# Designing a minibinder for a bacterial cytidine deaminase

The target is a bacterial cytidine deaminase.

Target sequence: MEIKMKPIDLIKQAVKAQNNAHAKYSDFTVGCALLTKDDDVILGCNIESAAYPSTMCAERVAIYAALAKGITRFKAIAIVSPLSAKPCGPCRQIIHEYLSDIPIYVSNGKTDKYETHHISDLLPHPFG

Starting minibinder: NLPEEIAKELIRRNQGKIEELKQVEKSERASAPYGLRFAIFRQLVMLEDEEKAKGKLSPKEEKRIEKLIEEARAELRKAVLKITEDIVNQ

Backbone model:
């Protein structure tokens, strides 16, 4: 499947989403841009709760929003955070289950630098 | 400077966890500080809530507490970012 949107342009969309983060308990804002097969972009940001298990990562916000709209095929995902953090464990499992082995771009959004990962490298021993 | 003192105290309380982060695999260090940051900044939110709960406060007194906490958050943000960047980059 050909990806026509440049990785940096998807990352810029993730930066826009990062500005909406609700992160008062970590002061660590994360933005996510999920590229669909039809070249639509679904945005997500982390939404924290005082009850830590109810905290929702940016990736899951975007993935769940897409799934709730009936969208199931994806080309790439971009994730932006202050330290260019890779997805957390629970998010890696969800990416494995619903996104297939698409490119995962991670960046701090402040420069044109980014890393490209695949879920098969990040989660070698998934459930399912 | 009270904002700085609050930030230093919260960091001191979590120094053991900061040292533990240095043992995390290099490939995972960028995401590893999240739990620590959540713990530290949650403690700052709890401090604000405790100060506001001590008695009946005027709007001016509440605003003063909110400003102090915001200034302490800014100091804490600088310090925690520095600490976590150093760990990620070593």
């Amino acid at each position: 499947m050909e990806i026509k949107m440049k990785p940096i342009d998807l990352i810029k969309q993730a930066v826009k989403a990062q500005n909406n983060a609700h992160a008062k308990y970590s002061d660590f804002t994360v933005g996510c841009a999920l590229l669909t097969k039809d070249d639509d972009v679904i945005l997500g940001c982390n939404i924290e709760s005082a009850a830590y298990p109810s905290t929702m990562c940016a990736e899951r916000v975007a993935i769940y929003a897409a799934l709730a709209k009936g969208i199931t095929r994806f080309k790439a995902i971009a994730i932006v955070s202050p330290l260019s953090a890779k997805p957390c464990g629970p998010c890696r499992q969800i990416i494995h289950e619903y996104l297939s082995d698409i490119p995962i771009y991670v960046s701090n959004g402040k420069t044109d630098k980014y890393e490209t990962h695949h879920i098969s490298d990040l989660l070698p021993h998934p459930f399912g | 400077n009270l904002p700085e003192e609050i930030a230093k105290e919260l960091i001191r309380r979590n120094q053991g966890k900061i040292e533990e982060l240095k043992q995390v695999e290099k490939s995972e260090r960028a995401s590893a500080p999240y739990g620590l940051r959540f713990a530290i900044f949650r403690q700052l939110v709890m401090l604000e809530d405790e100060e506001k709960a001590k008695g009946k406060l005027s709007p001016k007194e509440e605003k003063r507490i909110e400003k102090l906490i915001e200034e302490a958050r800014a100091e804490l943000r600088k310090a925690v970012l520095k600490i976590t960047e150093d760990i990620v980059n070593q």

All structures and binding outcomes here are computed predictions, not measurements.

## Around the target's K24–F28 loop

Relative to the baseline (the best design so far, here the starting one), R73W makes the minibinder a poorer predicted binder. R73, on binder helix 3, hydrogen-bonds to the backbone of target K24 and forms a salt bridge with target D27. Tryptophan lacks arginine's charge and flexible reach, which may explain why the model cannot place this variant reliably.

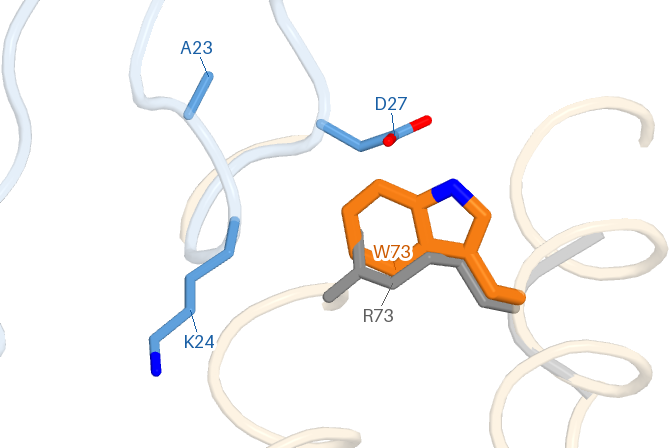
R73W overlaid on the earlier design's pose near target A23, K24 and D27, with the old side chain gray, the new one orange and target residues blue. Here and below, any dashes link polar atoms that lie close in one sampled model; the text goes by what most predictions agree on, which may be fewer bonds.

The predicted verdict on G55A is improved binding. Neither residue makes a lasting target contact from this binder loop. Elsewhere, binder R37 gains a salt bridge with target D27, while binder R77 stops packing against it. Alanine may restrain the loop, but the contacts do not establish a cause. G55A joins the baseline.

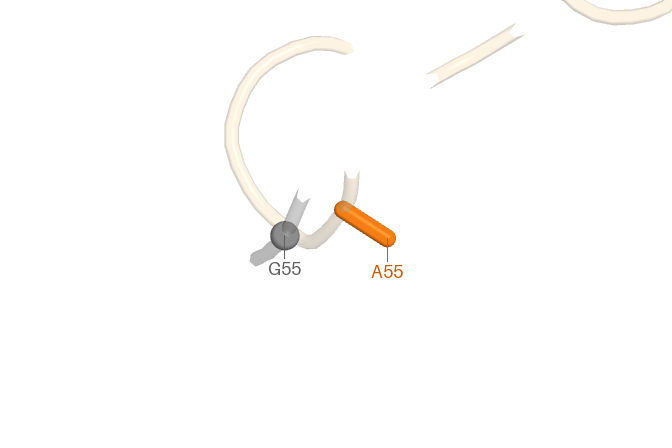
G55A, with no target residue near enough to be shown.

With R37Y, predicted binding comes out stronger than for the baseline. On binder helix 2, R37 packs against target S26 and F28, hydrogen-bonds to the backbone of S26 and D27, and pairs with D27's charge. Tyrosine keeps only the packing, and binder R42 also loses contacts with target Y25 and A50. A gain despite these losses suggests that a ring suits the surface beside F28. R37Y is carried forward.

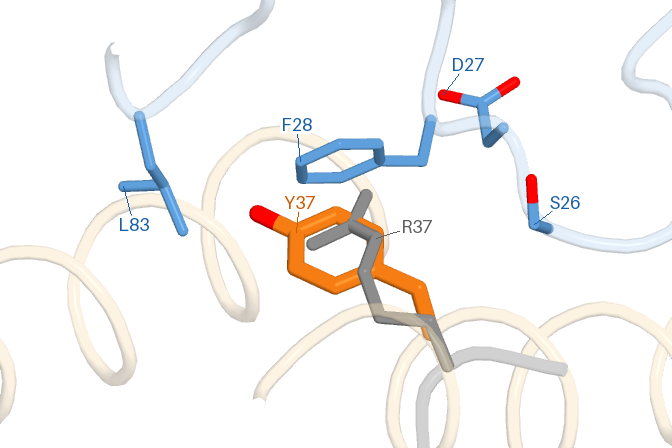
R37Y beside target S26, D27, F28 and L83.

## Helix 3 beside the target's L83

If the binder is given E85Q, it will likely bind no differently. Glutamate and glutamine both rest against target L83, so the charge appears dispensable for this nonpolar contact. The baseline keeps E85.

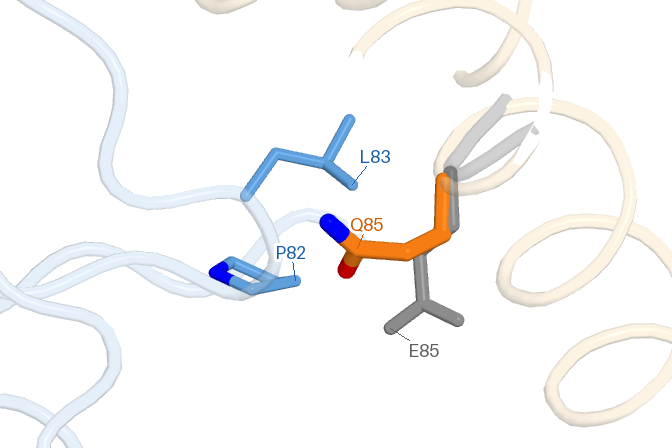
E85Q next to target P82 and L83.

Compared with the baseline, L81F yields a much poorer predicted binder. Binder L81 only grazes target P82 and L83, yet phenylalanine leaves the complex without a dependable pose. The larger, stiffer side chain may crowd the interface or the binder's own helices; such light contacts do not explain the result alone.

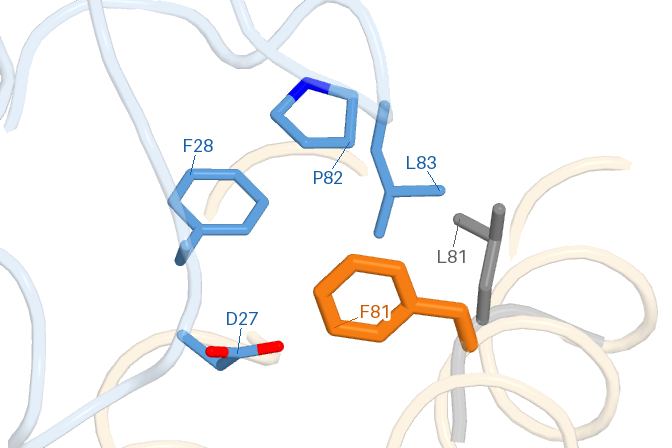
L81F among target D27, F28, P82 and L83.

## Helices 2 and 3 along the target's Y25–D27 stretch

The computed verdict on F38R/R73Q is greatly worsened binding. F38, on binder helix 2, lies against target Y25, S26, E48 and Y52, while binder R73 holds target K24 and D27. The variant, which has no reliable pose, puts a charge into an aromatic patch and removes one from a salt bridge. Either edit could be responsible.

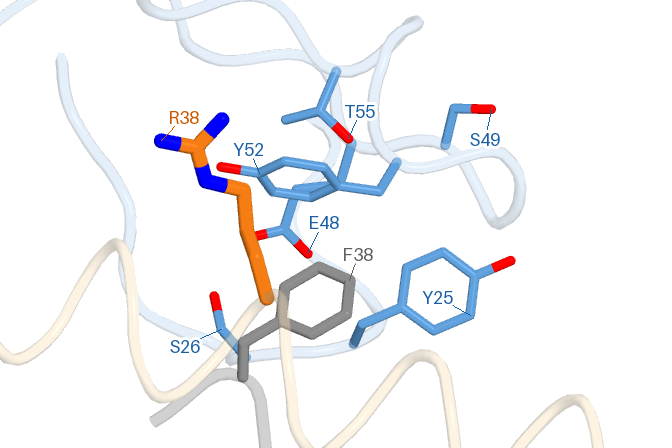
F38R facing target Y25, S26, E48 and Y52.

With F41Y, predicted binding comes out far weaker than for the baseline. F41, on binder helix 2, packs against target S26 and D27. Tyrosine adds only a hydroxyl, but the model no longer settles on a binding arrangement. The site may offer neither room nor a hydrogen-bond partner for a polar tip.

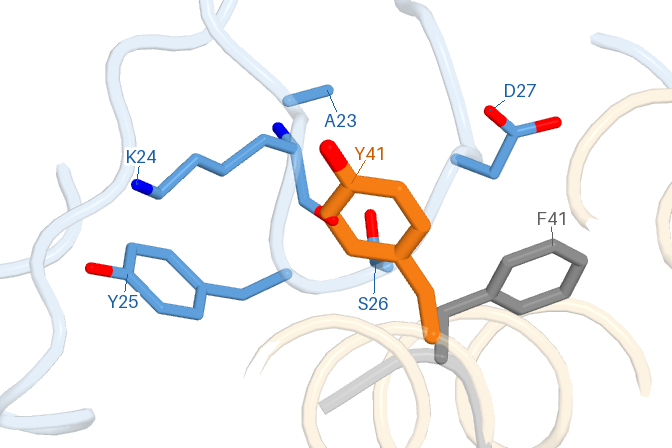
F41Y superimposed on the earlier pose, along target A23 to D27.

Given R73D, the binder will likely bind much worse. Arginine's bond to the target K24 backbone and its packing and salt bridge with D27 give way to an uncertain pose. Aspartate is probably too short to reach, and its negative charge would tend to repel D27.

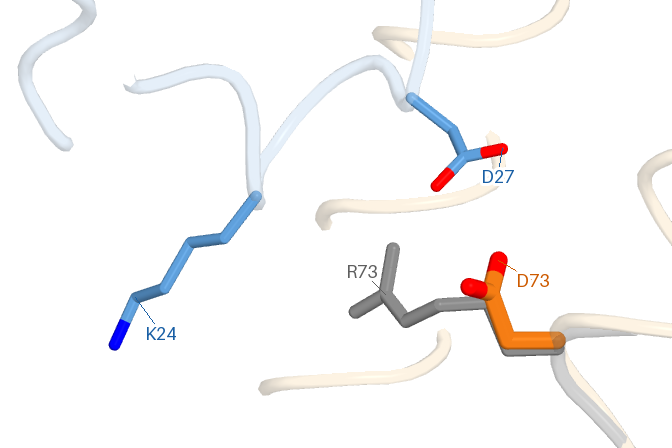
R73D laid onto the earlier pose near target K24 and D27.

Relative to the baseline, R77N makes the design a far poorer predicted binder. Binder R77, one helical turn from R73, also forms a salt bridge with target D27. Asparagine is short and neutral, and the variant cannot be placed with confidence. D27 appears to need both arginines.

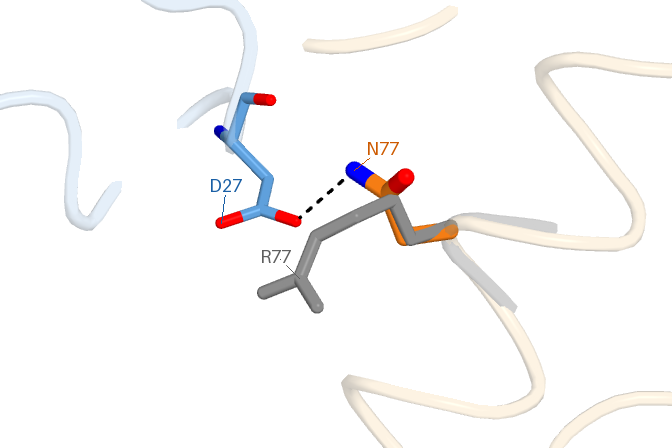
R77N opposite target D27.

The predicted verdict on S27E/Y37H is sharply worsened binding. On binder helix 2, S27 hydrogen-bonds through its backbone to target K86, and Y37 packs against target S26 and F28. No trustworthy pose emerges. Glutamate could crowd the close backbone approach, or histidine's smaller, more polar ring could pack less well, but the two effects cannot be separated.

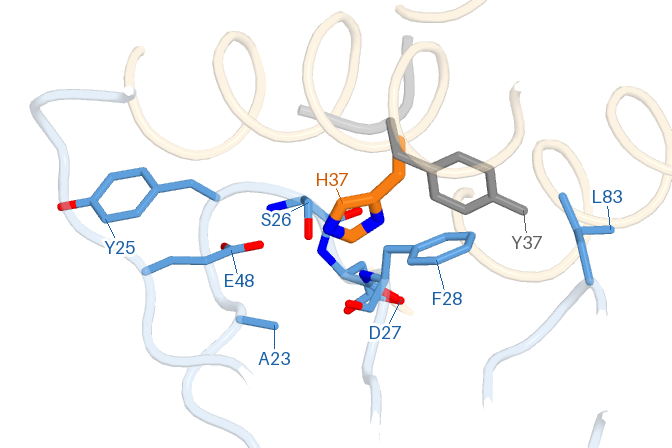
Y37H overlaid on the earlier pose near target S26, D27, F28 and L83.

With R73W, now added to a baseline carrying G55A/R37Y, predicted binding comes out far weaker. The arginine's hold on target K24 and D27 again gives way to an unresolved pose. Since R37Y has removed another salt bridge to D27, the design may now depend more heavily on R73.

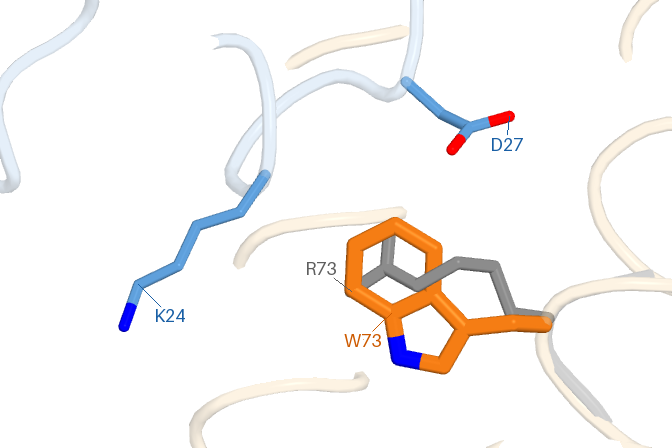
R73W placed on the earlier pose beside target K24 and D27.

## The target's L83 edge and Y52 patch

If the binder is given V88L, it will likely bind about as well as before. Near the end of binder helix 3, valine just brushes target L83, and the longer leucine packs against it. This extra nonpolar contact brings no clear predicted gain, and V88 stays.

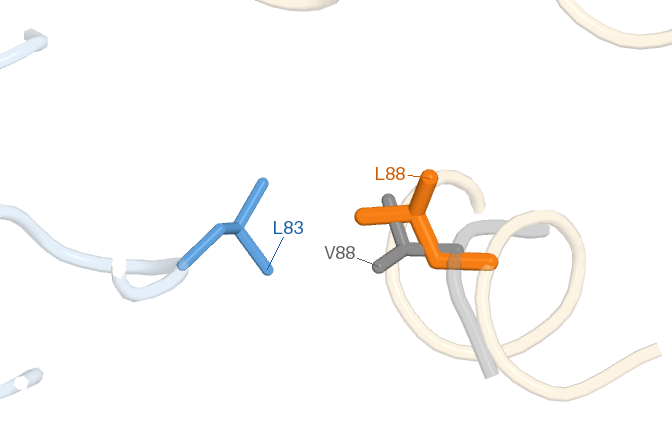
V88L beside target L83.

Relative to the baseline, F38Y gives an equivalent predicted binder. The ring still lies against target Y25, S26 and Y52. It loses packing against E48 but gains a hydrogen bond to the backbone of target S49, plausibly an even trade. Unlike binder position 41, this site accommodates a hydroxyl. The baseline retains F38.

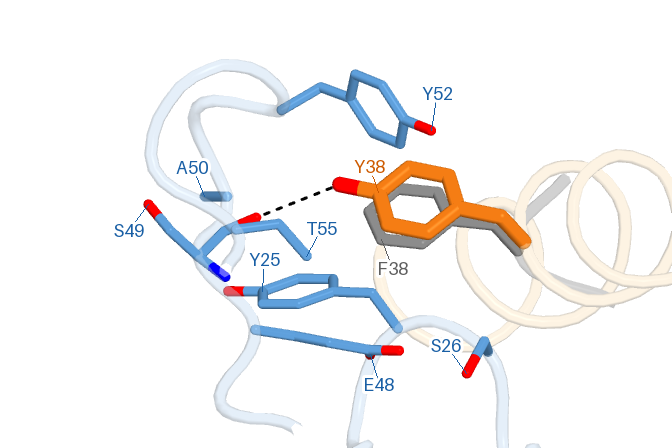
F38Y among target Y25, S26, E48, S49 and Y52.

## Helix 2 and its neighbours on helix 3

The modelled verdict on A30W/R77Y is much worsened binding. A30, on binder helix 2, lightly touches target L83, S84 and A85, while binder R77 pairs with target D27. The variant has no dependable pose. Tryptophan may be too bulky for so close an approach, and tyrosine cannot form the salt bridge. The second explanation agrees with R77N, but neither edit is tested alone.

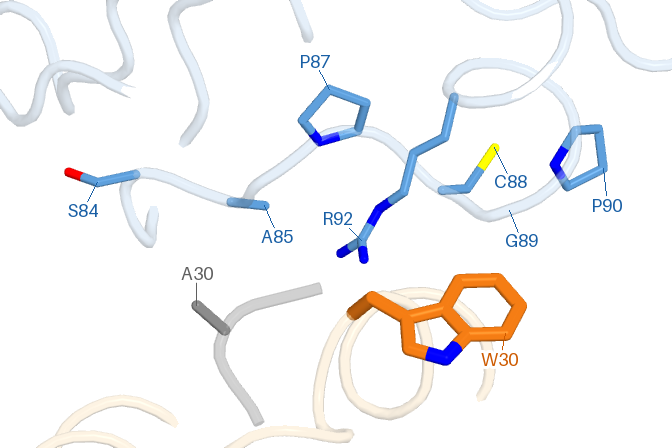
A30W overlaid on the earlier pose near target S84, A85, P87 and R92.

With F41K, predicted binding comes out far weaker than for the baseline. Lysine might seem a natural partner for target D27, but it gives up the flat ring that lies against S26 and D27, and the pose becomes uncertain. Together with F41Y, this suggests that binder position 41 needs a wholly nonpolar side chain.

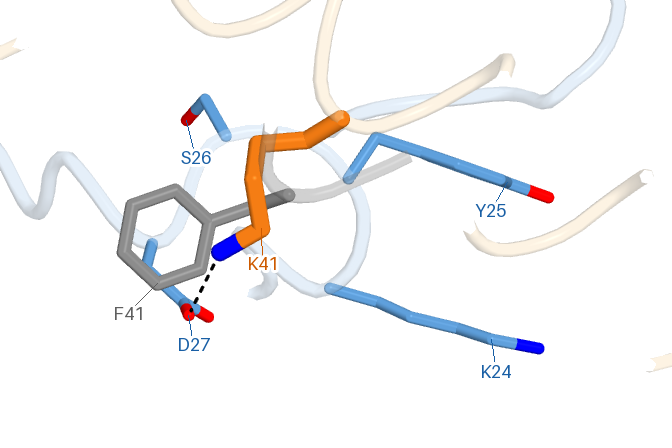
F41K alongside target K24, Y25, S26 and D27.

Given F38Y/R73E, the binder will likely bind far worse. The model cannot reliably place it, so neither the ring's packing around target Y25 and Y52 nor the hold on K24 and D27 can be counted on. Because F38Y alone is neutral on this baseline, R73E is the probable cause. Like R73D, it replaces a salt bridge with two facing negative charges.

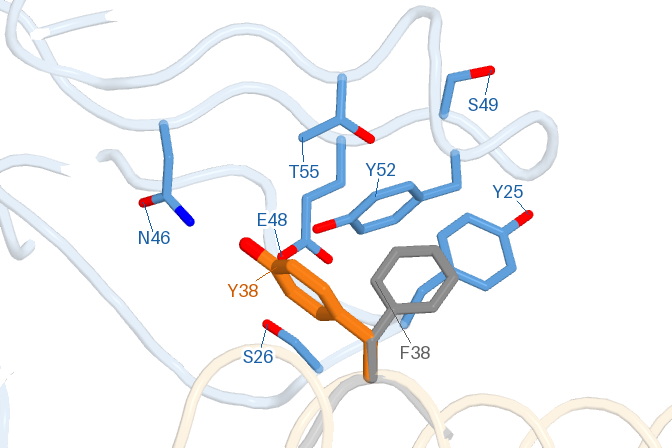
F38Y laid onto the earlier pose near target Y25, S26, E48, S49 and Y52.

## The binder's helices and the target's L83–A85 stretch

Relative to the baseline, E4K/P33S makes the design a far better predicted binder. Position 4, on binder helix 1, makes no lasting target contact as either residue. On helix 2, P33 packs against target L83, whereas serine only skims it, and nearby binder A30 now packs against target L83 and A85.

Proline lacks the backbone NH that a helix uses for hydrogen bonding, so serine may let helix 2 settle closer at A30. E4K could also help through the binder's charge or fold, and neither edit can take sole credit. Both enter the baseline.

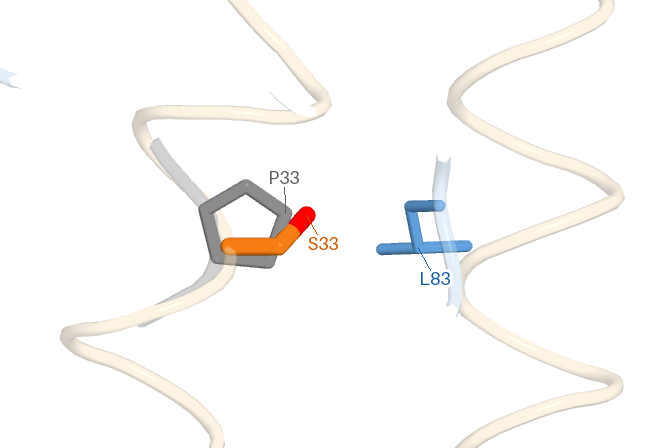
P33S next to target L83.

The predicted verdict on E85N is steady binding. Asparagine, though shorter and uncharged, packs against target L83 as glutamate does. As with E85Q, this contact on binder helix 3 seems to depend little on charge, and E85 remains.

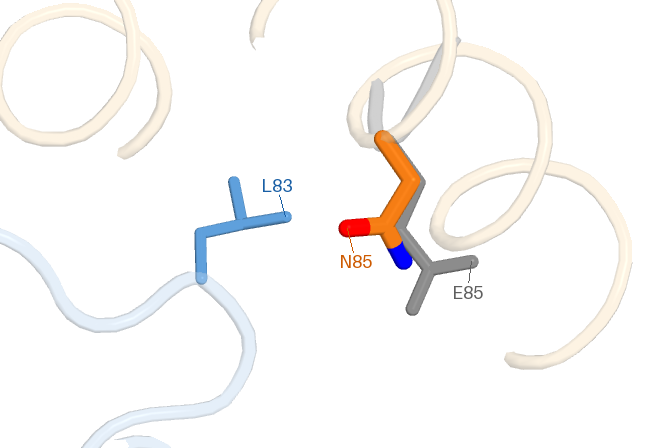
E85N beside target L83.

## The complete interface

The best design carries E4K/P33S/R37Y/G55A. It is predicted to bind far better than the starting design, with a confidently modelled interface.

Final minibinder: NLPKEIAKELIRRNQGKIEELKQVEKSERASASYGLYFAIFRQLVMLEDEEKAKAKLSPKEEKRIEKLIEEARAELRKAVLKITEDIVNQ

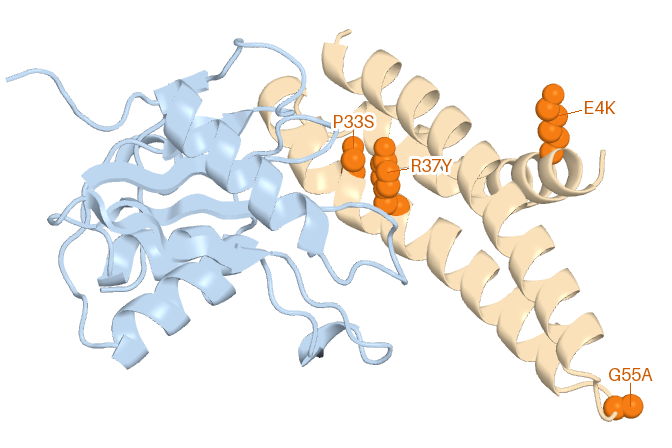
The whole final complex, with the target pale blue, the binder pale orange and side chains that differ from the start shown as orange spheres.

The predictions favor a binder that grips the target's K24–F28 loop with rings from helix 2 and positive charges from helix 3. Binder R73 and R77 both pair with target D27, and R73 also bonds to the K24 backbone. Every variant that replaces either arginine fares worse, whether with an aromatic, amide or acidic side chain.

Among the binder's rings, position 37 favors tyrosine over arginine against target S26 and F28. Position 38 accepts phenylalanine or tyrosine against Y25, S26 and Y52, while position 41 favors phenylalanine over both tyrosine and lysine. Binder Y34 packs against target S26, F28 and Y52 and hydrogen-bonds to E48, although no variant tests it.

Further along the target, binder A30 fits against L83 and A85, binder S27 and S31 hydrogen-bond with K86, and binder E28 forms a salt bridge with R92. These contacts are present in the best design, but their separate contributions are unknown. Serine at binder position 33 is favored in combination with K4, and alanine is favored at 55, away from the target. Binder positions 85 and 88, beside target L83, tolerate the conservative edits tried without a clear gain.

The predictions argue against removing the positive charges around target D27, adding a polar tip at binder position 41, or enlarging binder L81 to phenylalanine. Tryptophan at 30, arginine at 38, glutamate at 27 and histidine at 37 also call for caution in the binder, though each appears only alongside another edit.